Side-chain changes in a nanobody against an EGF-like domain-containing protein

The nanobody covered the C-terminal stretch of its target, an EGF-like domain-containing protein from Aspidochirotida. This surface consisted of a short helix and a long loop, with hydrophobic side chains along the way and a pair of arginines at the end. All structures here were computed, and every verdict rests on a prediction of the interface, not on a measured affinity.

Target sequence: MICINTQGSFTCECDSDHSWVENQCVANPYRSDLRCGGGFIAPNGDVAICNKDGVFYCCSNANWCGNTIHHCICSGCINYRGFRR

Starting binder sequence: EVQLVESGGGLVQPGGSLRLSCAASGFTFSDAIMAWFRQAPGKEREGVSGIDIGDGTTYYADSVKGRFTISSDNAKNTVYLQMNSLRPEDTAVYYCARFDTEEEGGHIIITKEYWGKGTLVTVSS

Predicted starting complex, target first:
């Protein structure tokens, strides 16, 4: 966590491996290099996924996060935004 | 047996329009992603557009955004690709595809894929 003094106050930010959740820096389940799936470990220690709240929410069968049809629609692709109803 | 039959291909001048249809049979038209792929001579097959039949979410390749529109008529088990402002580089065999989906752990996984035989689109003056 990095805090910056702003005119007599503070703003705090998480590093690139963490996200601000409920006033805490929480280790991301996704990687900043956009790799995902088998062989790629996220900062939280689990197999990396893609950020469902970010731009690149699908993991391709080539282990890349993205939002194109090649990332989201293929055998072995995973769409992390895809809750149905 | 699952069958996908494409139609609507043909020869069109640059700037023109075509509408492709994909009639699907042999399964319930739900819980699937339907998509269009294309393959130009000497190139690998690439994704063009897709639609999740369950929630209506649409997908487009960057090269076709704003020009192509995917839609479905679930009562007819048919998916359409409206192609406007066609360019010579859109020349390809266009394939309809179906991807069966499952929800696992709050995300969607594709478990099986089916392909049509394709329809040729030629954009040339």

Residues are numbered sequentially along each chain, not by an antibody scheme. At the start, the binder's I33 (CDR1), Y59 (CDR2), F99 and I110 (both CDR3) gathered around the target's I73, while its D52 formed a salt bridge with the target's R84. Each mutant was built on, and compared with, the best design so far, called the reference.

I110L likely favored complex formation. In CDR3, isoleucine had rested against the target's I73, C74 and S75. Leucine traded S75 for F83 and formed backbone hydrogen bonds with the target's G76 and C77, while the backbone of the binder's T111 bonded to S75. Leucine branches farther from the main chain, which may have let the two backbones approach. This mutant became the reference.

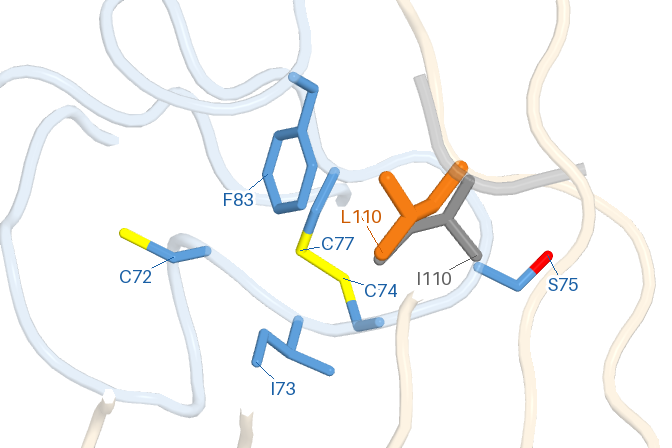
I110L near the target's I73, C74, S75, C77 and F83, with the old side chain in gray, the new one in orange and target residues in blue. Dashes in these pictures mark polar contacts in a single prediction; the text goes by what most predictions agree on, which may be fewer bonds.

Incorporating D52P was predicted to reduce affinity. The CDR2 aspartate had only grazed the target's F83 in the reference, and proline packed against it. However, the binder's L110 and T111 lost their backbone bonds to the target's C77 and S75. A rigid proline may have altered how the loops sat together.

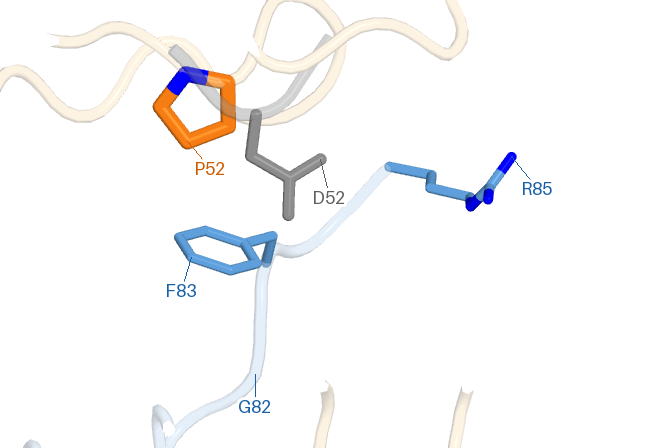
D52P near the target's G82, F83 and R85.

With G54R and L110V, modelled binding deteriorated. In CDR2, glycine had hardly reached the target's R85, whereas arginine lay against F83. The shorter valine at binder position 110 gave up the target's I73 and F83 and the backbone bond to G76. Lost hydrophobic contact is a plausible cause, though the changes were not separated.

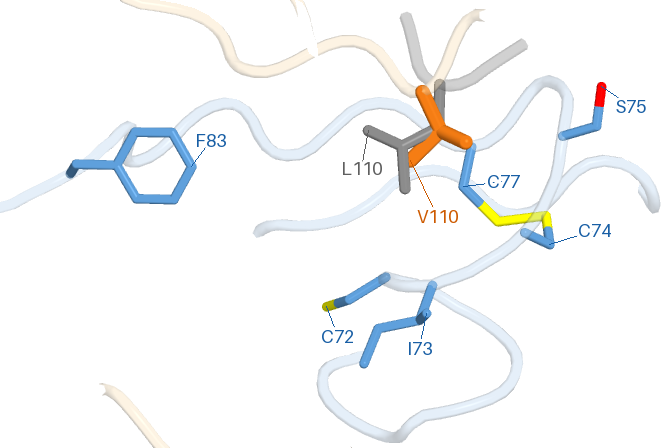
L110V near the target's I73, C74, S75, C77 and F83.

The paired I108S and I109T substitutions enhanced predicted affinity. The binder's I108 had simply leaned on the target's F83. Serine kept that contact, added G82, and hydrogen-bonded with the backbones of N79 and F83. Threonine at 109 touched the target's I78, as isoleucine had. A small polar residue seemed to suit the exposed backbone here, but the credit belongs to the pair, and both were carried forward.

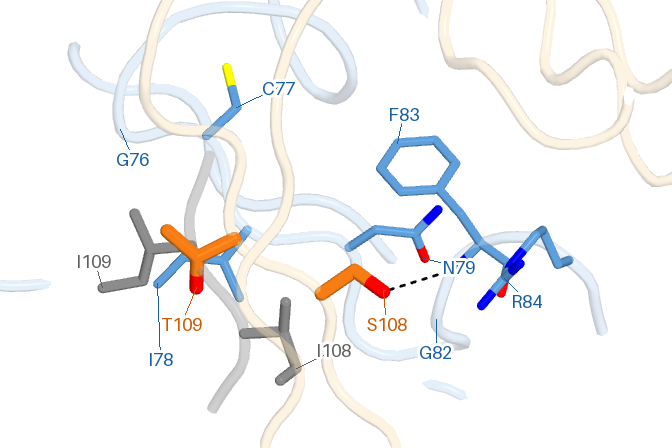
I108S and I109T near the target's I78, N79, G82 and F83.

The L110T variant lost a great deal of predicted affinity. Threonine hydrogen-bonded to the backbone of the target's C74 but abandoned leucine's contacts with I73 and F83 and its bond to G76. The new polar bond apparently could not replace that nonpolar packing.

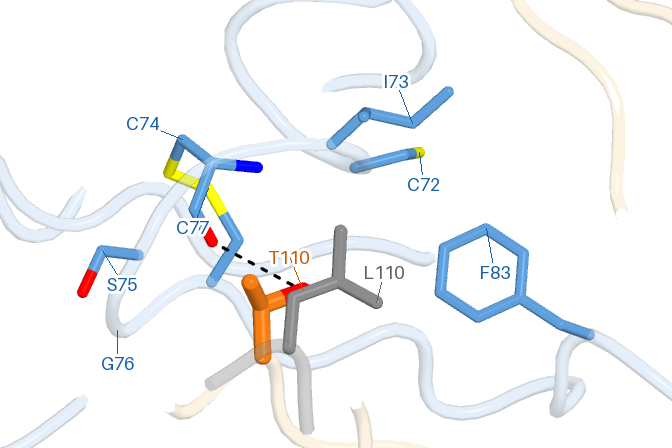
L110T near the target's I73, C74, G76 and F83.

Within the binder, S108D and L110I together sharply decreased computed affinity. Aspartate reproduced serine's contacts, though it placed a charge close to the target's backbone. Isoleucine kept leucine's packing but lost the backbone bonds to the target's G76 and C77. This reversed an earlier favorable change, so aspartate's share of the loss was unclear.

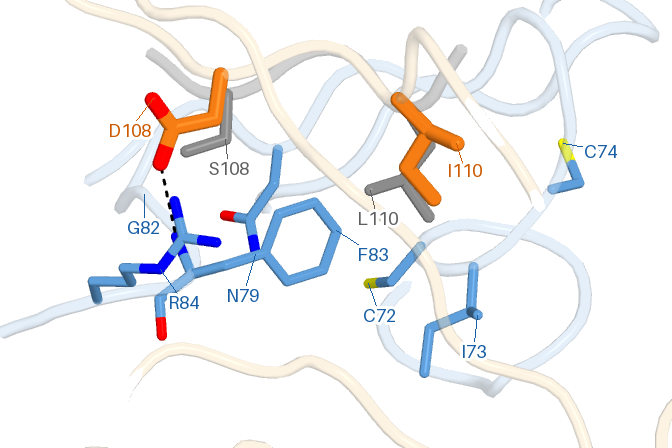
S108D and L110I near the target's I73, C74, N79, G82 and F83.

Y59V with S108A likely disfavored complex formation, and by a wide margin. The binder's tyrosine had spanned the target's I69, C72, I73 and F83, while valine reached only I69 and I73. Alanine at 108, lacking a hydroxyl, lost all of serine's contacts and touched the target's R85 instead. Either loss could have mattered.

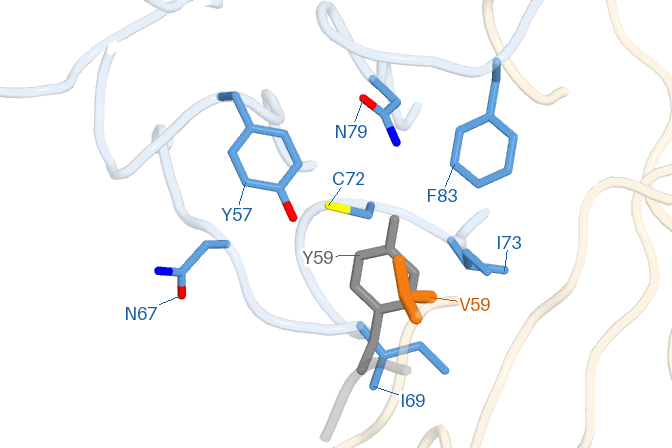
Y59V near the target's I69, C72, I73 and F83.

Incorporating A35W and E113N was expected to reduce affinity severely. The binder's A35 had sat just at the edge of the target's I69 and I73, and its E113 at the edge of S75. The mutant could not be placed reliably on the target, so it offered no contacts to interpret. Tryptophan may have been too bulky, but that is a guess.

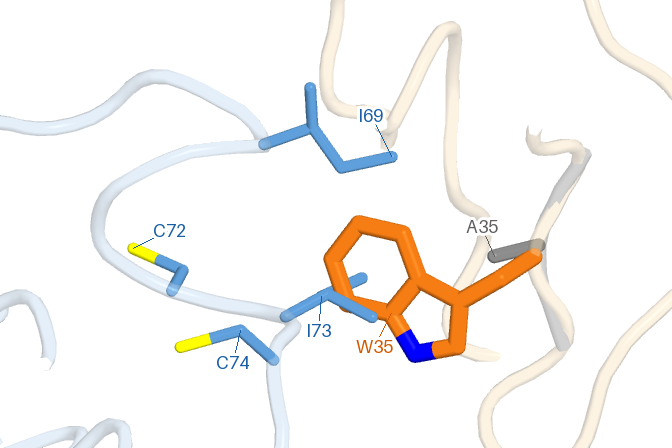
A35W, laid onto the earlier design's pose, near the target's I69, C72, I73 and C74.

With T111D, predicted binding fell below the reference. The backbone of this CDR3 threonine had bonded to the target's S75, which aspartate scarcely touched. The binder's neighboring L110 also lost contact with the target's C74, suggesting that the change loosened this part of the loop.

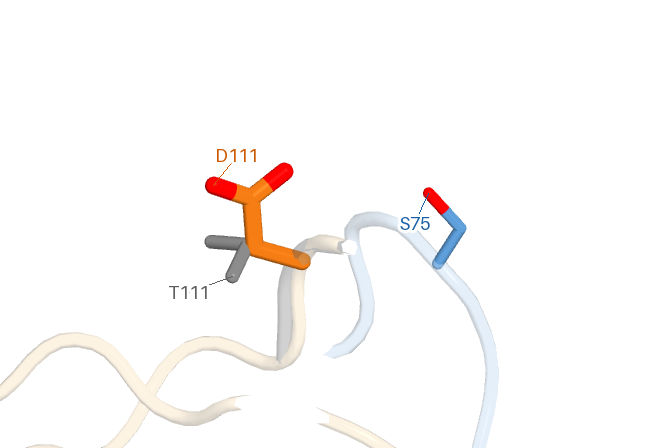
T111D near the target's S75.

The H107M substitution enhanced modelled affinity. In CDR3, histidine had contacted only the target's Y80, whereas methionine lay against both I78 and Y80. A flexible, nonpolar side chain plausibly fitted that hydrophobic pair better. The binder's T101 also gained contact with the target's F83, although the backbone bonds from binder G106 to target G82 and from binder L110 to target G76 disappeared. This mutant became the reference.

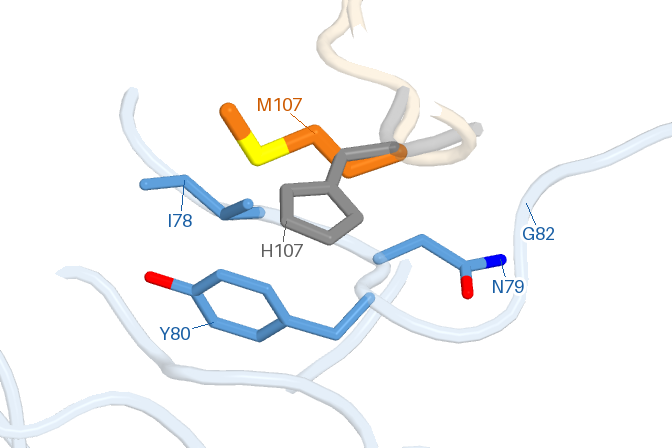
H107M near the target's I78, N79, Y80 and G82.

The variant carrying E103W and S108H lost much of its predicted affinity. The binder's E103 had formed a salt bridge with the target's R84, and tryptophan found no lasting partner. Histidine at 108 touched the target's F83 and R85 but lost serine's hydrogen bonds to N79 and F83. Polar anchors thus vanished at both CDR3 sites, and their costs could not be told apart.

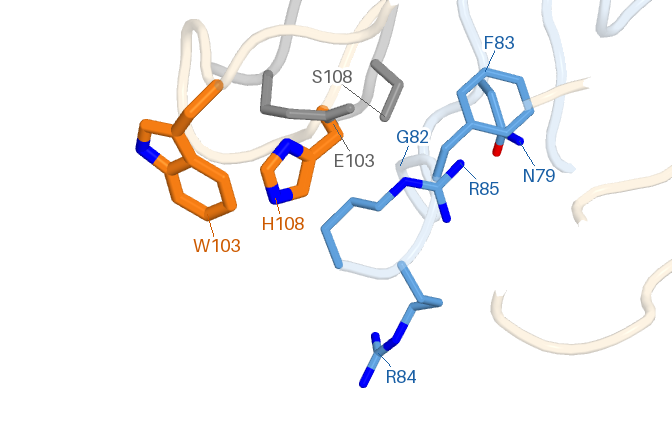
E103W and S108H near the target's N79, G82, F83, R84 and R85.

Within CDR2, the D52Q and D55W changes decreased computed affinity. The binder's D52 had packed against the target's F83 and R84 and bonded to the R84 backbone, while glutamine kept only F83. Tryptophan at 55 lay against R84 and R85, replacing aspartate's bond to the R85 backbone with one to that of R84. Removing negative charges beside these arginines may explain the loss, even though the binder's D31 gained a salt bridge to R84.

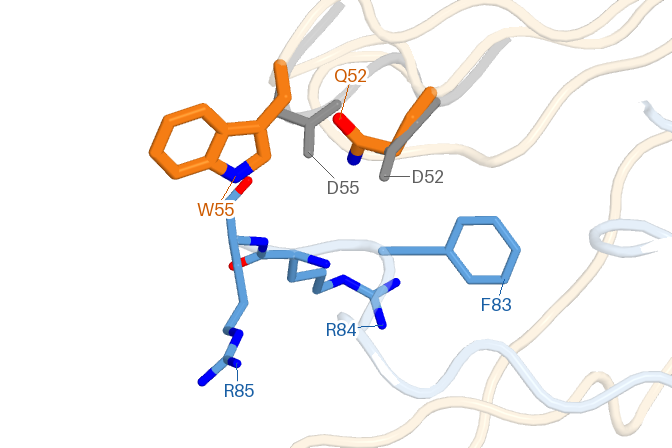
D52Q and D55W near the target's F83, R84 and R85.

L110S likely disfavored complex formation to a large degree. Leucine had packed against the target's I73, C74 and F83, but serine held no consistent contact and the binder shifted position. Its I33 and D52 also came away from the target's F83. Leucine therefore seemed to help seat the whole interface.

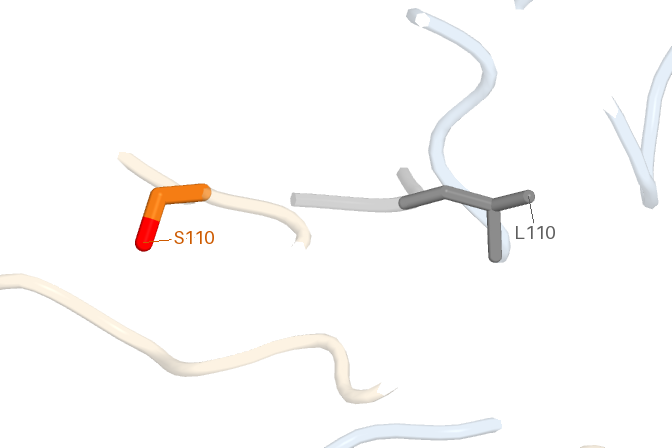
L110S, with the old binder laid onto the new pose and no target residue close enough to be drawn.

Incorporating T109I was predicted to reduce affinity. The binder's threonine had rested on the target's I78, while isoleucine lost that contact and merely brushed C77. Restoring the starting residue suggested that threonine was useful in its own right in this reference, although the contacts did not reveal why.

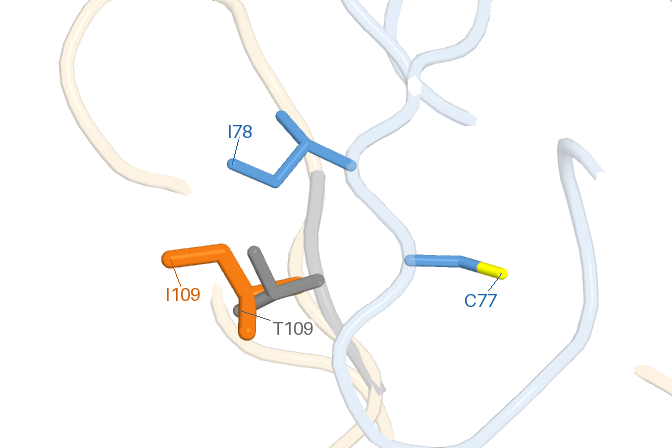
T109I near the target's C77 and I78.

With Y59I, modelled binding deteriorated steeply. Tyrosine had covered the target's T68, I69, C72, I73 and F83, and isoleucine retained only I69. The binder's framework residues G47 and Y60 also lost backbone bonds to the target's H70 and I69. As with valine, a branched aliphatic side chain seemed unable to match the reach of the aromatic ring.

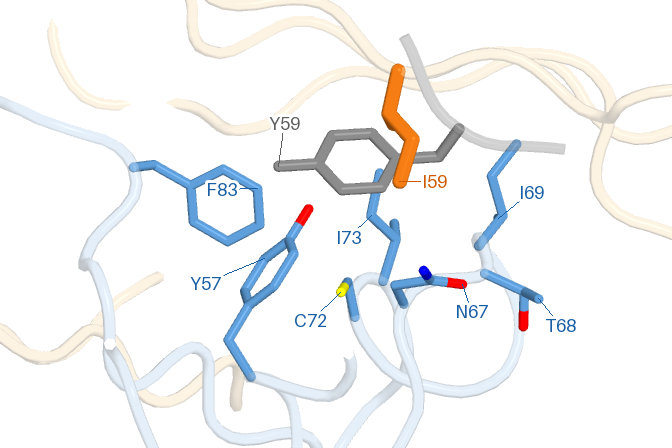
Y59I near the target's T68, I69, C72, I73 and F83.

The D55Q substitution greatly reduced predicted affinity. The binder's aspartate had lain against the target's R84 and bonded to the R85 backbone, whereas glutamine only skimmed G82, F83 and R84. This single change supported the inference that a short acidic side chain suits the target's positively charged tail.

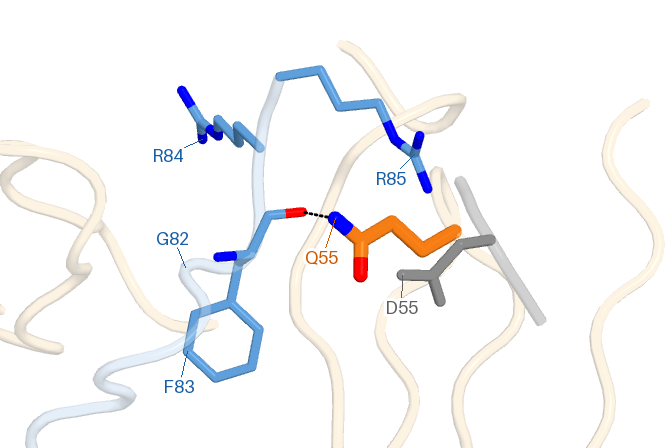
D55Q near the target's G82, F83, R84 and R85.

The G106N variant lost predicted affinity. The CDR3 glycine had made only glancing contact with the target's Y80, R81 and G82, and asparagine gained a backbone hydrogen bond with G82. The contacts did not explain the decline, though the loop may have benefited from glycine's flexibility.

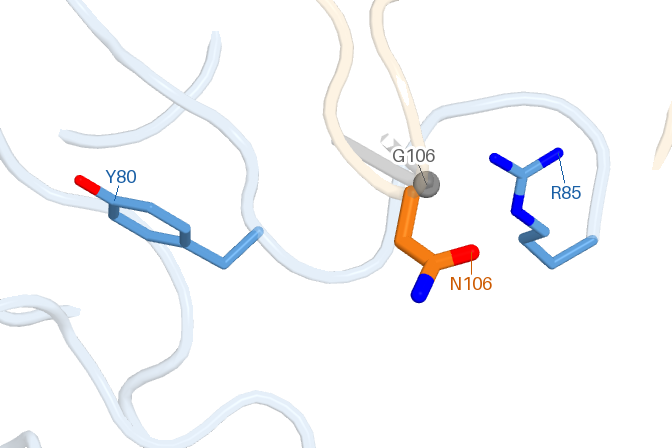
G106N near the target's Y80 and R85.

Within the binder, the L110E change drastically decreased computed affinity. Leucine had nestled against the target's I73, C74 and F83, but with glutamate no trustworthy arrangement of the complex emerged. A charge was probably costly in such nonpolar surroundings.

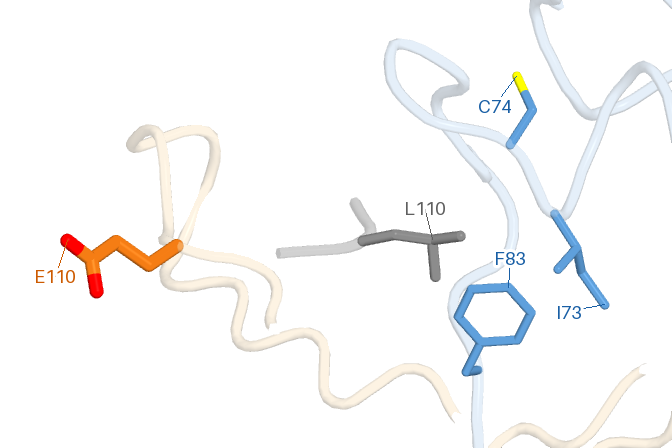
L110E, laid onto the earlier design's pose, near the target's I73, C74 and F83.

The best design overall carried H107M, I108S, I109T and I110L, all in CDR3. It was predicted to bind far better than the starting nanobody, and its interface was modelled with confidence.

Final binder sequence: EVQLVESGGGLVQPGGSLRLSCAASGFTFSDAIMAWFRQAPGKEREGVSGIDIGDGTTYYADSVKGRFTISSDNAKNTVYLQMNSLRPEDTAVYYCARFDTEEEGGMSTLTKEYWGKGTLVTVSS

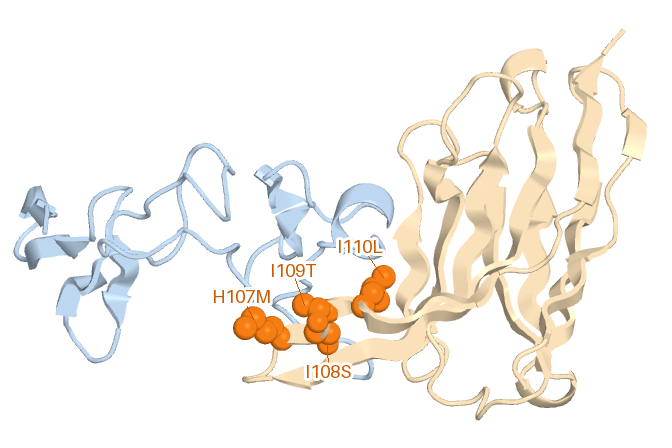
The whole final complex, with the target in pale blue, the binder in pale orange and the side chains that differ from the start as orange spheres.

Taken together, the predictions favor a binder that covers the target's hydrophobic I73 and F83, with leucine at position 110 and tyrosine at 59, supported by the binder's I33 and F99. Along CDR3, they favor methionine at 107 against the target's I78 and Y80, a small hydrogen-bonding serine at 108 beside its N79 and F83, and threonine at 109 and 111. Facing the target's R84 and R85, they favor acidic binder residues, most clearly D55, with less direct evidence for D52 and E103. They argue against short, beta-branched, polar or charged replacements for the binder's L110, against trading its Y59 ring for a branched aliphatic side chain, and against removing negative charge near the arginine tail.